Researcher: The target is the Imm8 family immunity protein from Wielerella bovis: MLIPELKKISCLDYDLTEFPPEIRDNFCILLILKIGFAGKTNMDTFNVAVCSPKWLANHLEKPQSGRHMIIMQSFDFPELLILIRRILNHCQAETESLAIQKMTRYFAWELEDTSSLCYPYFYF

The starting design is an 82-residue minibinder: SPKLVLFEMLLRLAALDEFDDREAFERKAKRVYRFFLFRHSDKKEEEELEKFMDDFLKHLGEPDWPEKVAEYEKEVEELNKQ

The two are predicted to dock like this:
Amino acid sequence: MLIPELKKISCLDYDLTEFPPEIRDNFCILLILKIGFAGKTNMDTFNVAVCSPKWLANHLEKPQSGRHMIIMQSFDFPELLILIRRILNHCQAETESLAIQKMTRYFAWELEDTSSLCYPYFYF
Amino acid sequence: SPKLVLFEMLLRLAALDEFDDREAFERKAKRVYRFFLFRHSDKKEEEELEKFMDDFLKHLGEPDWPEKVAEYEKEVEELNKQ
Repeated sequence: MLIPELKKISCLDYDLTEFPPEIRDNFCILLILKIGFAGKTNMDTFNVAVCSPKWLANHLEKPQSGRHMIIMQSFDFPELLILIRRILNHCQAETESLAIQKMTRYFAWELEDTSSLCYPYFYF
Repeated sequence: SPKLVLFEMLLRLAALDEFDDREAFERKAKRVYRFFLFRHSDKKEEEELEKFMDDFLKHLGEPDWPEKVAEYEKEVEELNKQ
């Protein structure tokens, strides 16, 4: 069994280790995840949104899919990493291709082909 | 301004994606753009943002790319002087 391993995690908006306290319970950010397998240097890129319920309550007017979204009451980087690693362990598989297929249930895979007509389906 | 925020996110993305081919970066940039639209609440600016994004991707990796970046950086600098 091959277990996916989080190699890098970043956010384009904030330093995850110094997250702004004023939005700790009221945020919506995009994570960029670099995921590979033990003993290998090649990596795949995934995206996932992390949102707090307060942010969602104030910004959603219409139904949205929760796919590729992590919901947490307040930002806590250690708890976020615990959840991500738990998800990755759940995505273990006999092949890298199958593990990636499982990961796309939770995270948006960079190489997943989406046409411009499918862009509205980026609901997170 | 929303264009400024989007431009800064795209520059940070480019810095993270040390180097890939243009097609790989274009896919990443389009995903960042879709997330930005999801998070951005003002629908009135979507046409302007789409035009900016089309222009950004059109010049990406072309000989005029440094000039286009300089134009946007100058715009950012002028806004920050307010």

How does it sit?

Modeller: All structures and binding effects here come from prediction, not from laboratory tests. The binder's second helix makes most of the contacts. Its Phe35 and Phe38 cover a hydrophobic patch including target Cys28, Leu30 and Trp55, its Arg31 hydrogen-bonds to the backbone of target Trp109, and its Arg39 pairs with target Asp13. The first helix rests against target Leu12. This design is our initial reference.

Researcher: In the model, do isoleucine in place of the binder's Met9, proline in place of Lys30 and isoleucine in place of Phe38 tighten or loosen the complex?

Modeller: They loosen it greatly, and no reliable pose emerges. Met9 normally lies against target Leu12, and Phe38 against target Trp55, Leu60 and Met69. Isoleucine may cover too little of that patch, and proline may disrupt the second helix, but the effects can't be separated.

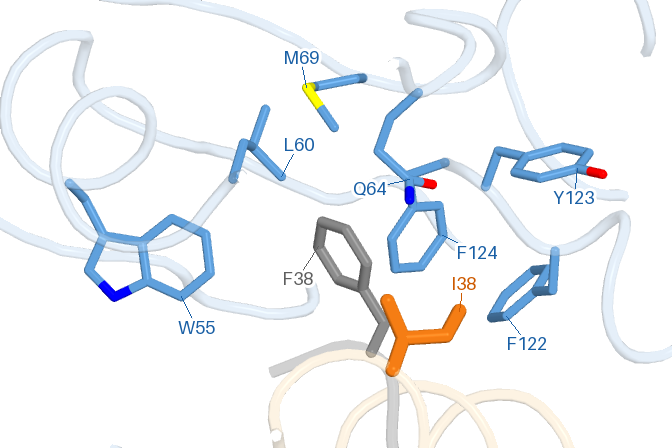
Isoleucine (orange) in place of Phe38 (gray), laid onto the reference pose near target Trp55, Leu60 and Met69 (blue). Here and below, any dashes link polar atoms that lie close in one sampled model; the text counts only contacts that most of the models share.

Researcher: With phenylalanine in place of Leu16 and leucine in place of Phe35, how does the binder compare?

Modeller: It is predicted to bind far worse than the reference, with no dependable placement. Leu16 only grazes the target, whereas Phe35 nestles against target Cys28, Ile29, Leu30 and Ala49. Leucine is hydrophobic too but may fit less well than the ring, or the larger residue at 16 may interfere.

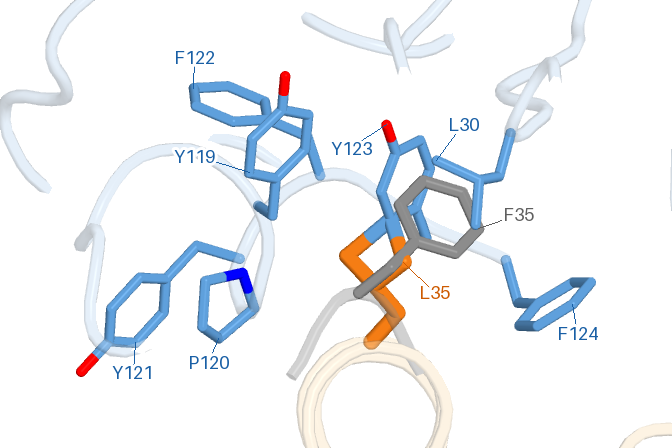
Leucine in place of Phe35, with target Leu30, Tyr121 and Phe122.

Researcher: Do asparagine in place of Met9 and glutamate in place of Phe35 do anything to binding?

Modeller: Yes, they weaken predicted binding sharply, leaving the pose uncertain. Both put polar groups where hydrophobic ones meet the target. Burying glutamate's charge beside target Leu30 would probably be especially costly.

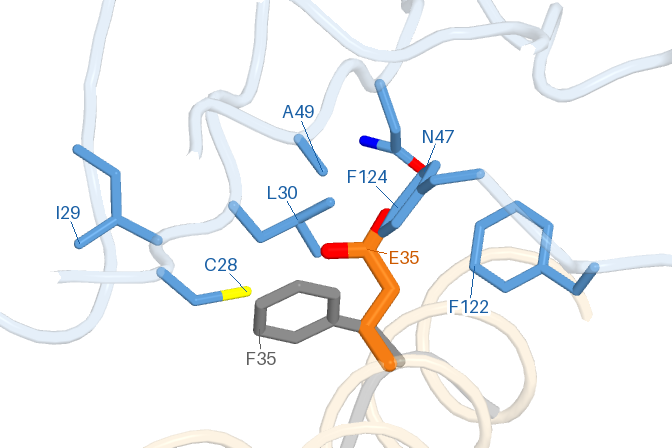
Glutamate in place of Phe35, laid onto the reference pose near target Cys28, Ile29 and Leu30.

Researcher: With arginine in place of Met9 and tryptophan in place of Phe38, does it bind more or less avidly?

Modeller: More avidly, the prediction suggests. Arg9 keeps the contact with target Leu12 and adds a salt bridge to target Asp13. Trp38 still lies against target Cys28 and Trp55, giving up Leu60 but hydrogen-bonding to target Gln64. Each seems to add a polar bond while preserving packing, though neither alone can be credited. This variant becomes the reference.

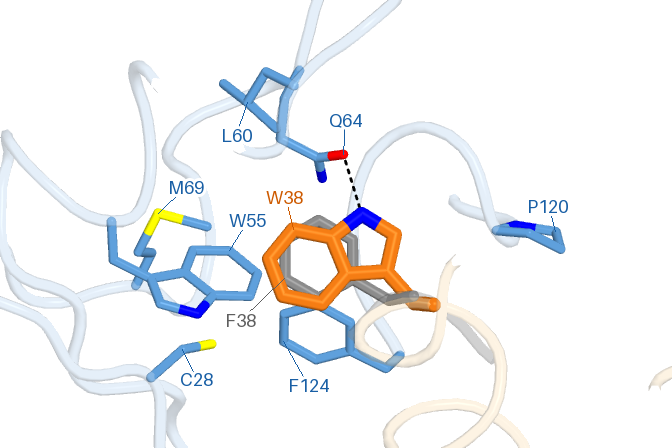
Tryptophan in place of Phe38, with target Cys28, Trp55 and Gln64.

Researcher: How do tyrosine in place of Leu16 and lysine in place of Arg27 affect the bound state?

Modeller: The modelled bound state is strongly destabilised. Tyr16 actually gains contacts, along target Lys8, Ile32 and Lys34, and hydrogen-bonds to target Ser10. But Lys27 only brushes target Glu110, where arginine forms a salt bridge and also touches target Leu111. That loss may outweigh the gains.

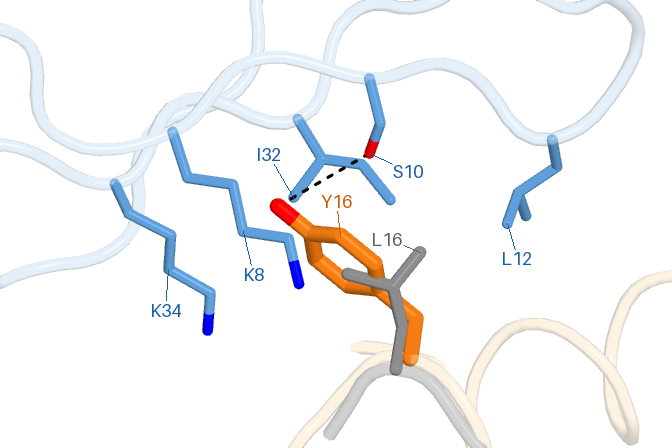
Tyrosine in place of Leu16, with target Lys8, Ser10, Ile32 and Lys34.

Researcher: Is the complex tighter or looser with tryptophan in place of both Asp17 and Phe35?

Modeller: Much looser in the model, which finds no convincing pose. Asp17, in a loop, scarcely reaches target Lys34. Tryptophan at 35 remains aromatic but could be too large for the space by target Ile29 and Leu30, although either replacement might be responsible.

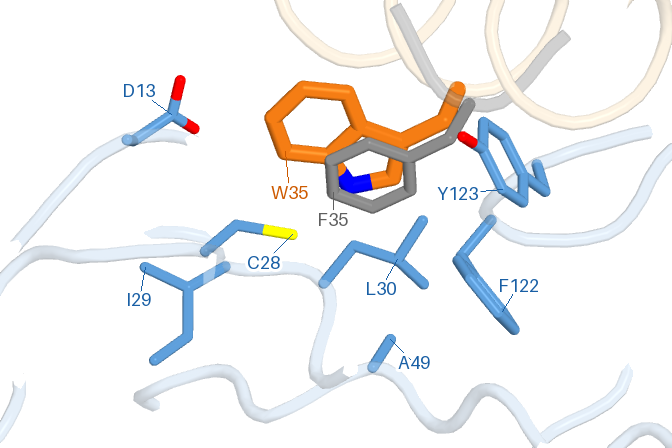
Tryptophan in place of Phe35, with target Cys28, Ile29 and Leu30.

Researcher: How does a variant with glutamate in place of Arg9, tryptophan in place of Arg27 and valine in place of Phe35 compare?

Modeller: Its computed binding is far worse than the reference's, without a reliable pose. The replacements remove the charges that pair with target Asp13 and Glu110, and Glu9 could repel that aspartate. Valine probably also underfills the space phenylalanine occupies.

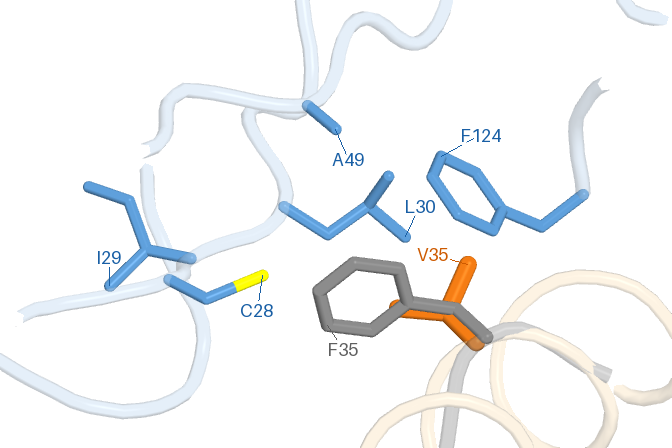
Valine in place of Phe35, laid onto the reference pose near target Cys28, Leu30 and Ala49.

Researcher: Do alanine in place of Leu4, glycine in place of Pro63 and valine in place of Lys68 change binding at all?

Modeller: Not really, they're predicted to be about neutral, and the reference stays. None of these positions touches the target consistently, before or after. The binder's Arg31 loses its hydrogen bond to target Asn47, apparently at little cost.

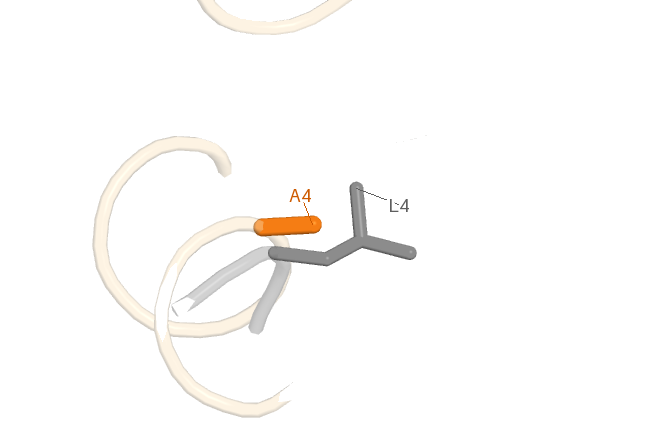
Alanine in place of Leu4, with no target residue close enough to draw.

Researcher: Is binding more or less avid with histidine in place of Leu13 and valine in place of Arg31?

Modeller: Far less avid, by prediction, and the pose shifts. His13 touches target Leu12 as leucine does. Val31 rests against target Asn47 and Tyr121, but its side chain cannot make arginine's hydrogen bonds to Asn47 and the backbone of target Ala108 and Trp109. Losing that anchor plausibly contributes.

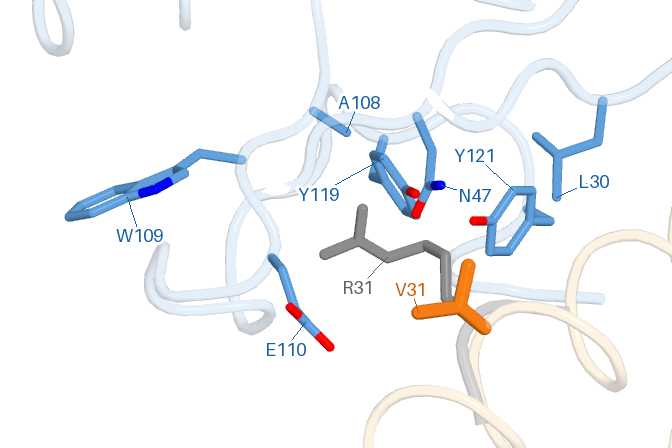
Valine in place of Arg31, with target Asn47, Ala108, Trp109 and Tyr121.

Researcher: What happens to the bound state with lysine in place of Leu13, valine in place of Leu16 and serine in place of Arg31?

Modeller: It is heavily destabilised in the model, with no trustworthy pose. Serine can hydrogen-bond but is probably too short to reach the target backbone as arginine does. Lys13 also brings a charge to the hydrophobic contact with target Leu12, while Leu16 has little contact to lose.

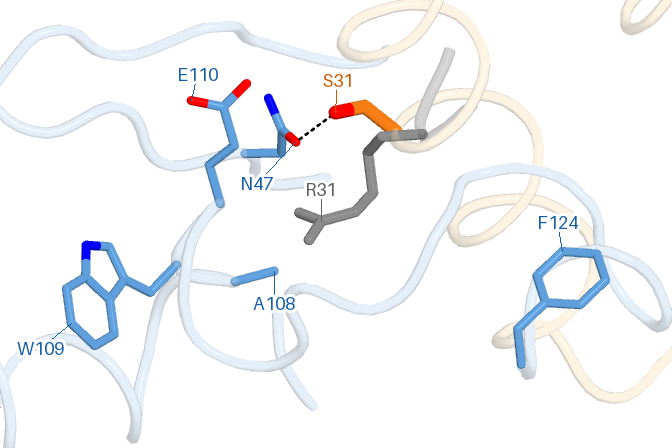
Serine in place of Arg31, with target Asn47, Ala108 and Trp109.

Researcher: Do methionine in place of Arg27 and glutamate in place of Arg39 tighten or loosen the complex?

Modeller: They loosen the predicted complex severely, and its arrangement is uncertain. Arg39 pairs with target Asp13, hydrogen-bonds to the backbone of target Cys28 and lies against target Trp55. Glutamate would presumably repel Asp13, and methionine cannot keep the salt bridge to target Glu110.

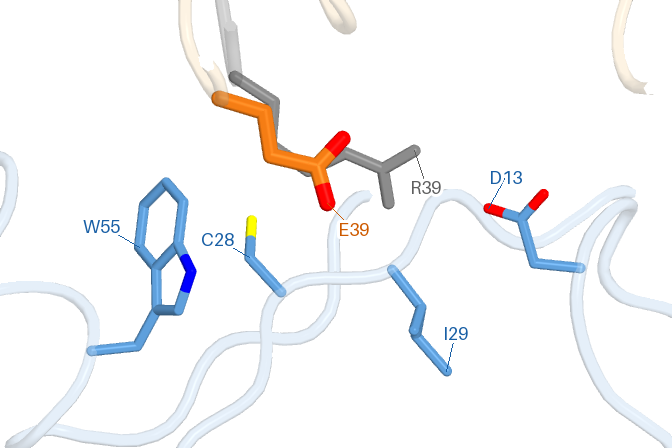
Glutamate in place of Arg39, with target Asp13, Cys28 and Trp55.

Researcher: How does the binder fare with methionine in place of Arg12 and tryptophan in place of both Leu13 and Arg39?

Modeller: It is expected to bind far worse than the reference, with no clear pose. Arg12 hydrogen-bonds to the backbone of target Leu12, and Leu13 packs against that same residue. Added hydrophobic bulk seemingly cannot make up for both arginines' polar bonds, and may crowd the interface.

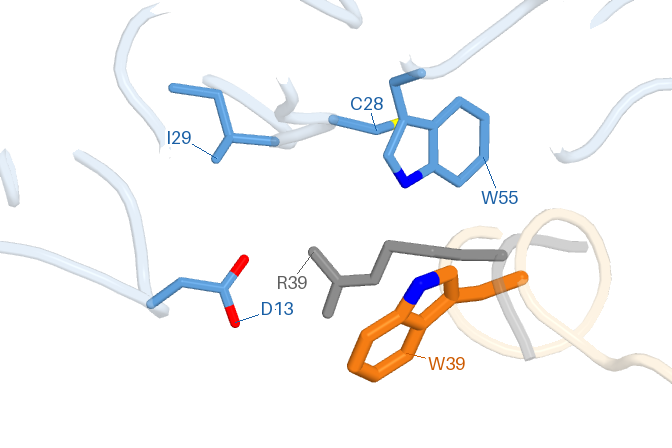
Tryptophan in place of Arg39, laid onto the reference pose near target Asp13, Cys28 and Trp55.

Researcher: Do glutamine in place of Lys28 and asparagine in place of Arg34 do anything to binding?

Modeller: Yes, they strengthen predicted binding, and this variant becomes the reference. Lys28 pairs with target Glu110 but sits near the like-charged target Lys34. Neutral Gln28 gives up both and hydrogen-bonds to target Asn47. Asn34 settles against target Phe124, which arginine hardly reaches, and the binder's Glu18 gains a salt bridge to target Lys8. Relief of repulsion may be part of the benefit.

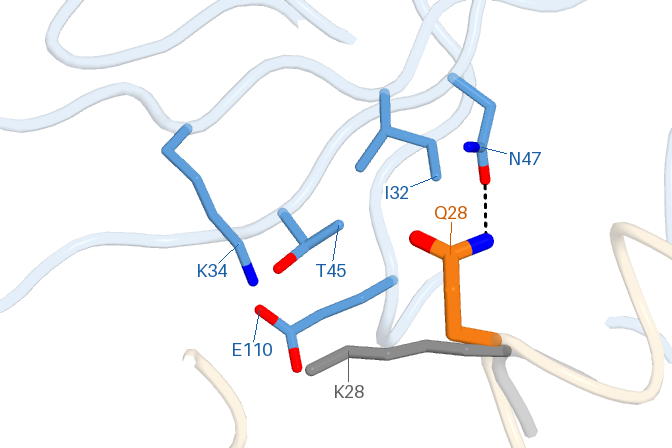
Glutamine in place of Lys28, with target Lys34, Asn47 and Glu110.

Researcher: With serine in place of Ala24, phenylalanine in place of Met53 and proline in place of Lys74, does it bind more or less avidly?

Modeller: More avidly, according to the model, so this is the new reference. None of these positions makes a lasting target contact, before or after. Elsewhere, the binder's Leu16 gains packing on target Ser10 and its Arg31 on target Ala108, while its Trp38 leaves target Met69. These small shifts don't clearly explain the gain.

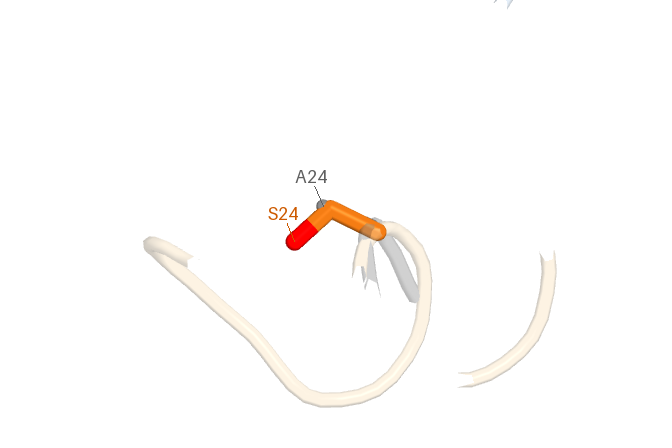
Serine in place of Ala24, with no target residue close enough to draw.

Researcher: How would you characterise the impact of glutamate in place of Leu13, lysine in place of Arg31 and valine in place of Phe35?

Modeller: The computed bound state is greatly destabilised, and the binder has no reliable placement. Lysine keeps the charge but lacks the forked group with which arginine can bridge target Asn47, Ala108 and Trp109. Hydrophobic packing on target Leu12 and Leu30 probably suffers too, so lysine can't be singled out.

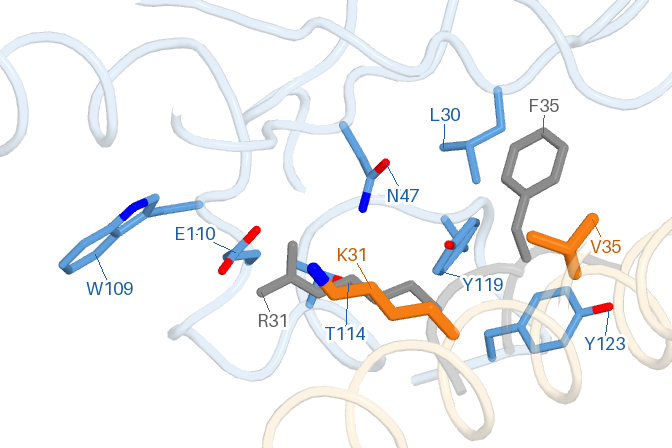
Lysine in place of Arg31 and valine in place of Phe35, with target Leu30, Asn47 and Trp109.

Researcher: Do lysine in place of Arg27 and aspartate in place of Arg31 tighten or loosen the complex?

Modeller: They loosen the modelled complex greatly. Lys27 touches target Glu110 and Thr114 but again forms no salt bridge. Asp31 retains a hydrogen bond to target Asn47 while losing those to the backbone of Ala108 and Trp109, suggesting that Asn47 alone is not enough.

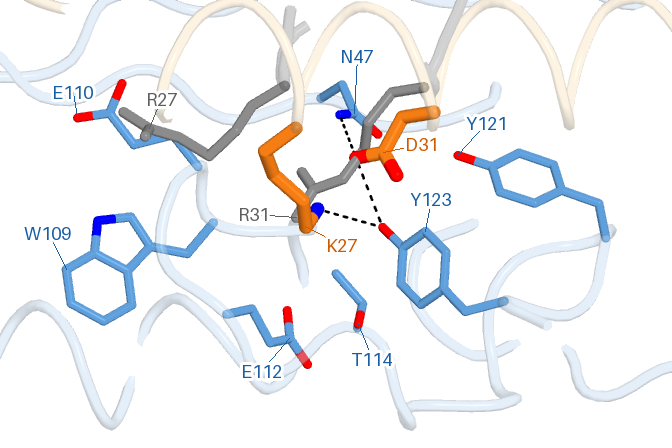
Aspartate in place of Arg31 and lysine in place of Arg27, with target Asn47, Trp109 and Glu110.

Researcher: With histidine in place of Lys30 and valine in place of Arg31, how does the binder compare?

Modeller: It is predicted to bind worse than the reference. His30 stays against target Tyr119 but loses lysine's hydrogen bond to it. Val31 touches target Asn47 and Phe122 with none of arginine's hydrogen bonds. Packing alone seems a poor substitute here.

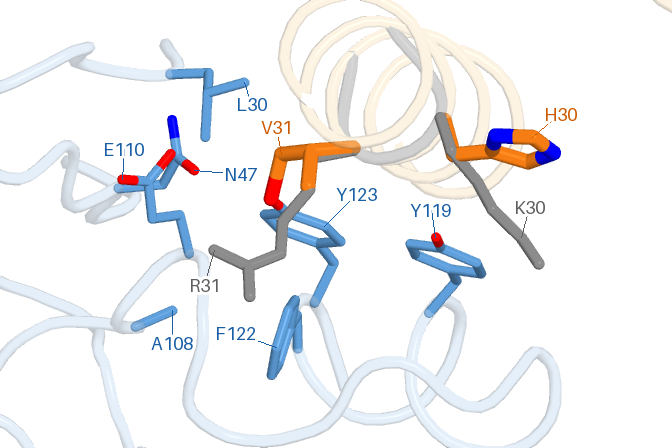
Valine in place of Arg31 and histidine in place of Lys30, with target Asn47, Ala108 and Tyr119.

Researcher: Which design is best overall?

Modeller: The one carrying Arg9, Ser24, Gln28, Asn34, Trp38, Phe53 and Pro74. It has a confidently modelled interface and is predicted to bind far better than the starting design: SPKLVLFERLLRLAALDEFDDRESFERQAKRVYNFFLWRHSDKKEEEELEKFFDDFLKHLGEPDWPEKVAEYEPEVEELNKQ

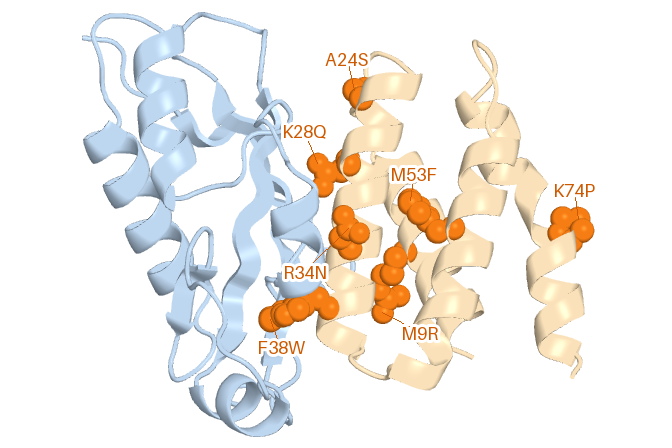
The final complex, with the target pale blue, the binder pale orange and side chains that differ from the start as orange spheres.

Researcher: What does this target want from a binder?

Modeller: The predictions favor an aromatic centre ringed by arginines, though grouped replacements make each position's role an inference. The centre is phenylalanine at 35, against target Cys28, Ile29 and Leu30, and tryptophan at 38, against target Trp55 and Gln64.

Around it they favor arginine at 9 and 39 for target Asp13, at 27 for target Glu110, at 12 for the backbone of target Leu12, and at 31 for that of target Ala108 and Trp109. Leucine at 13 suits target Leu12, lysine at 30 suits target Tyr119, and neutral amides fit at 28 and 34.

They argue against resizing or charging position 35, placing acids opposite target Asp13, adding proline within the second helix, and trading the arginines for shorter or hydrophobic side chains, even lysine.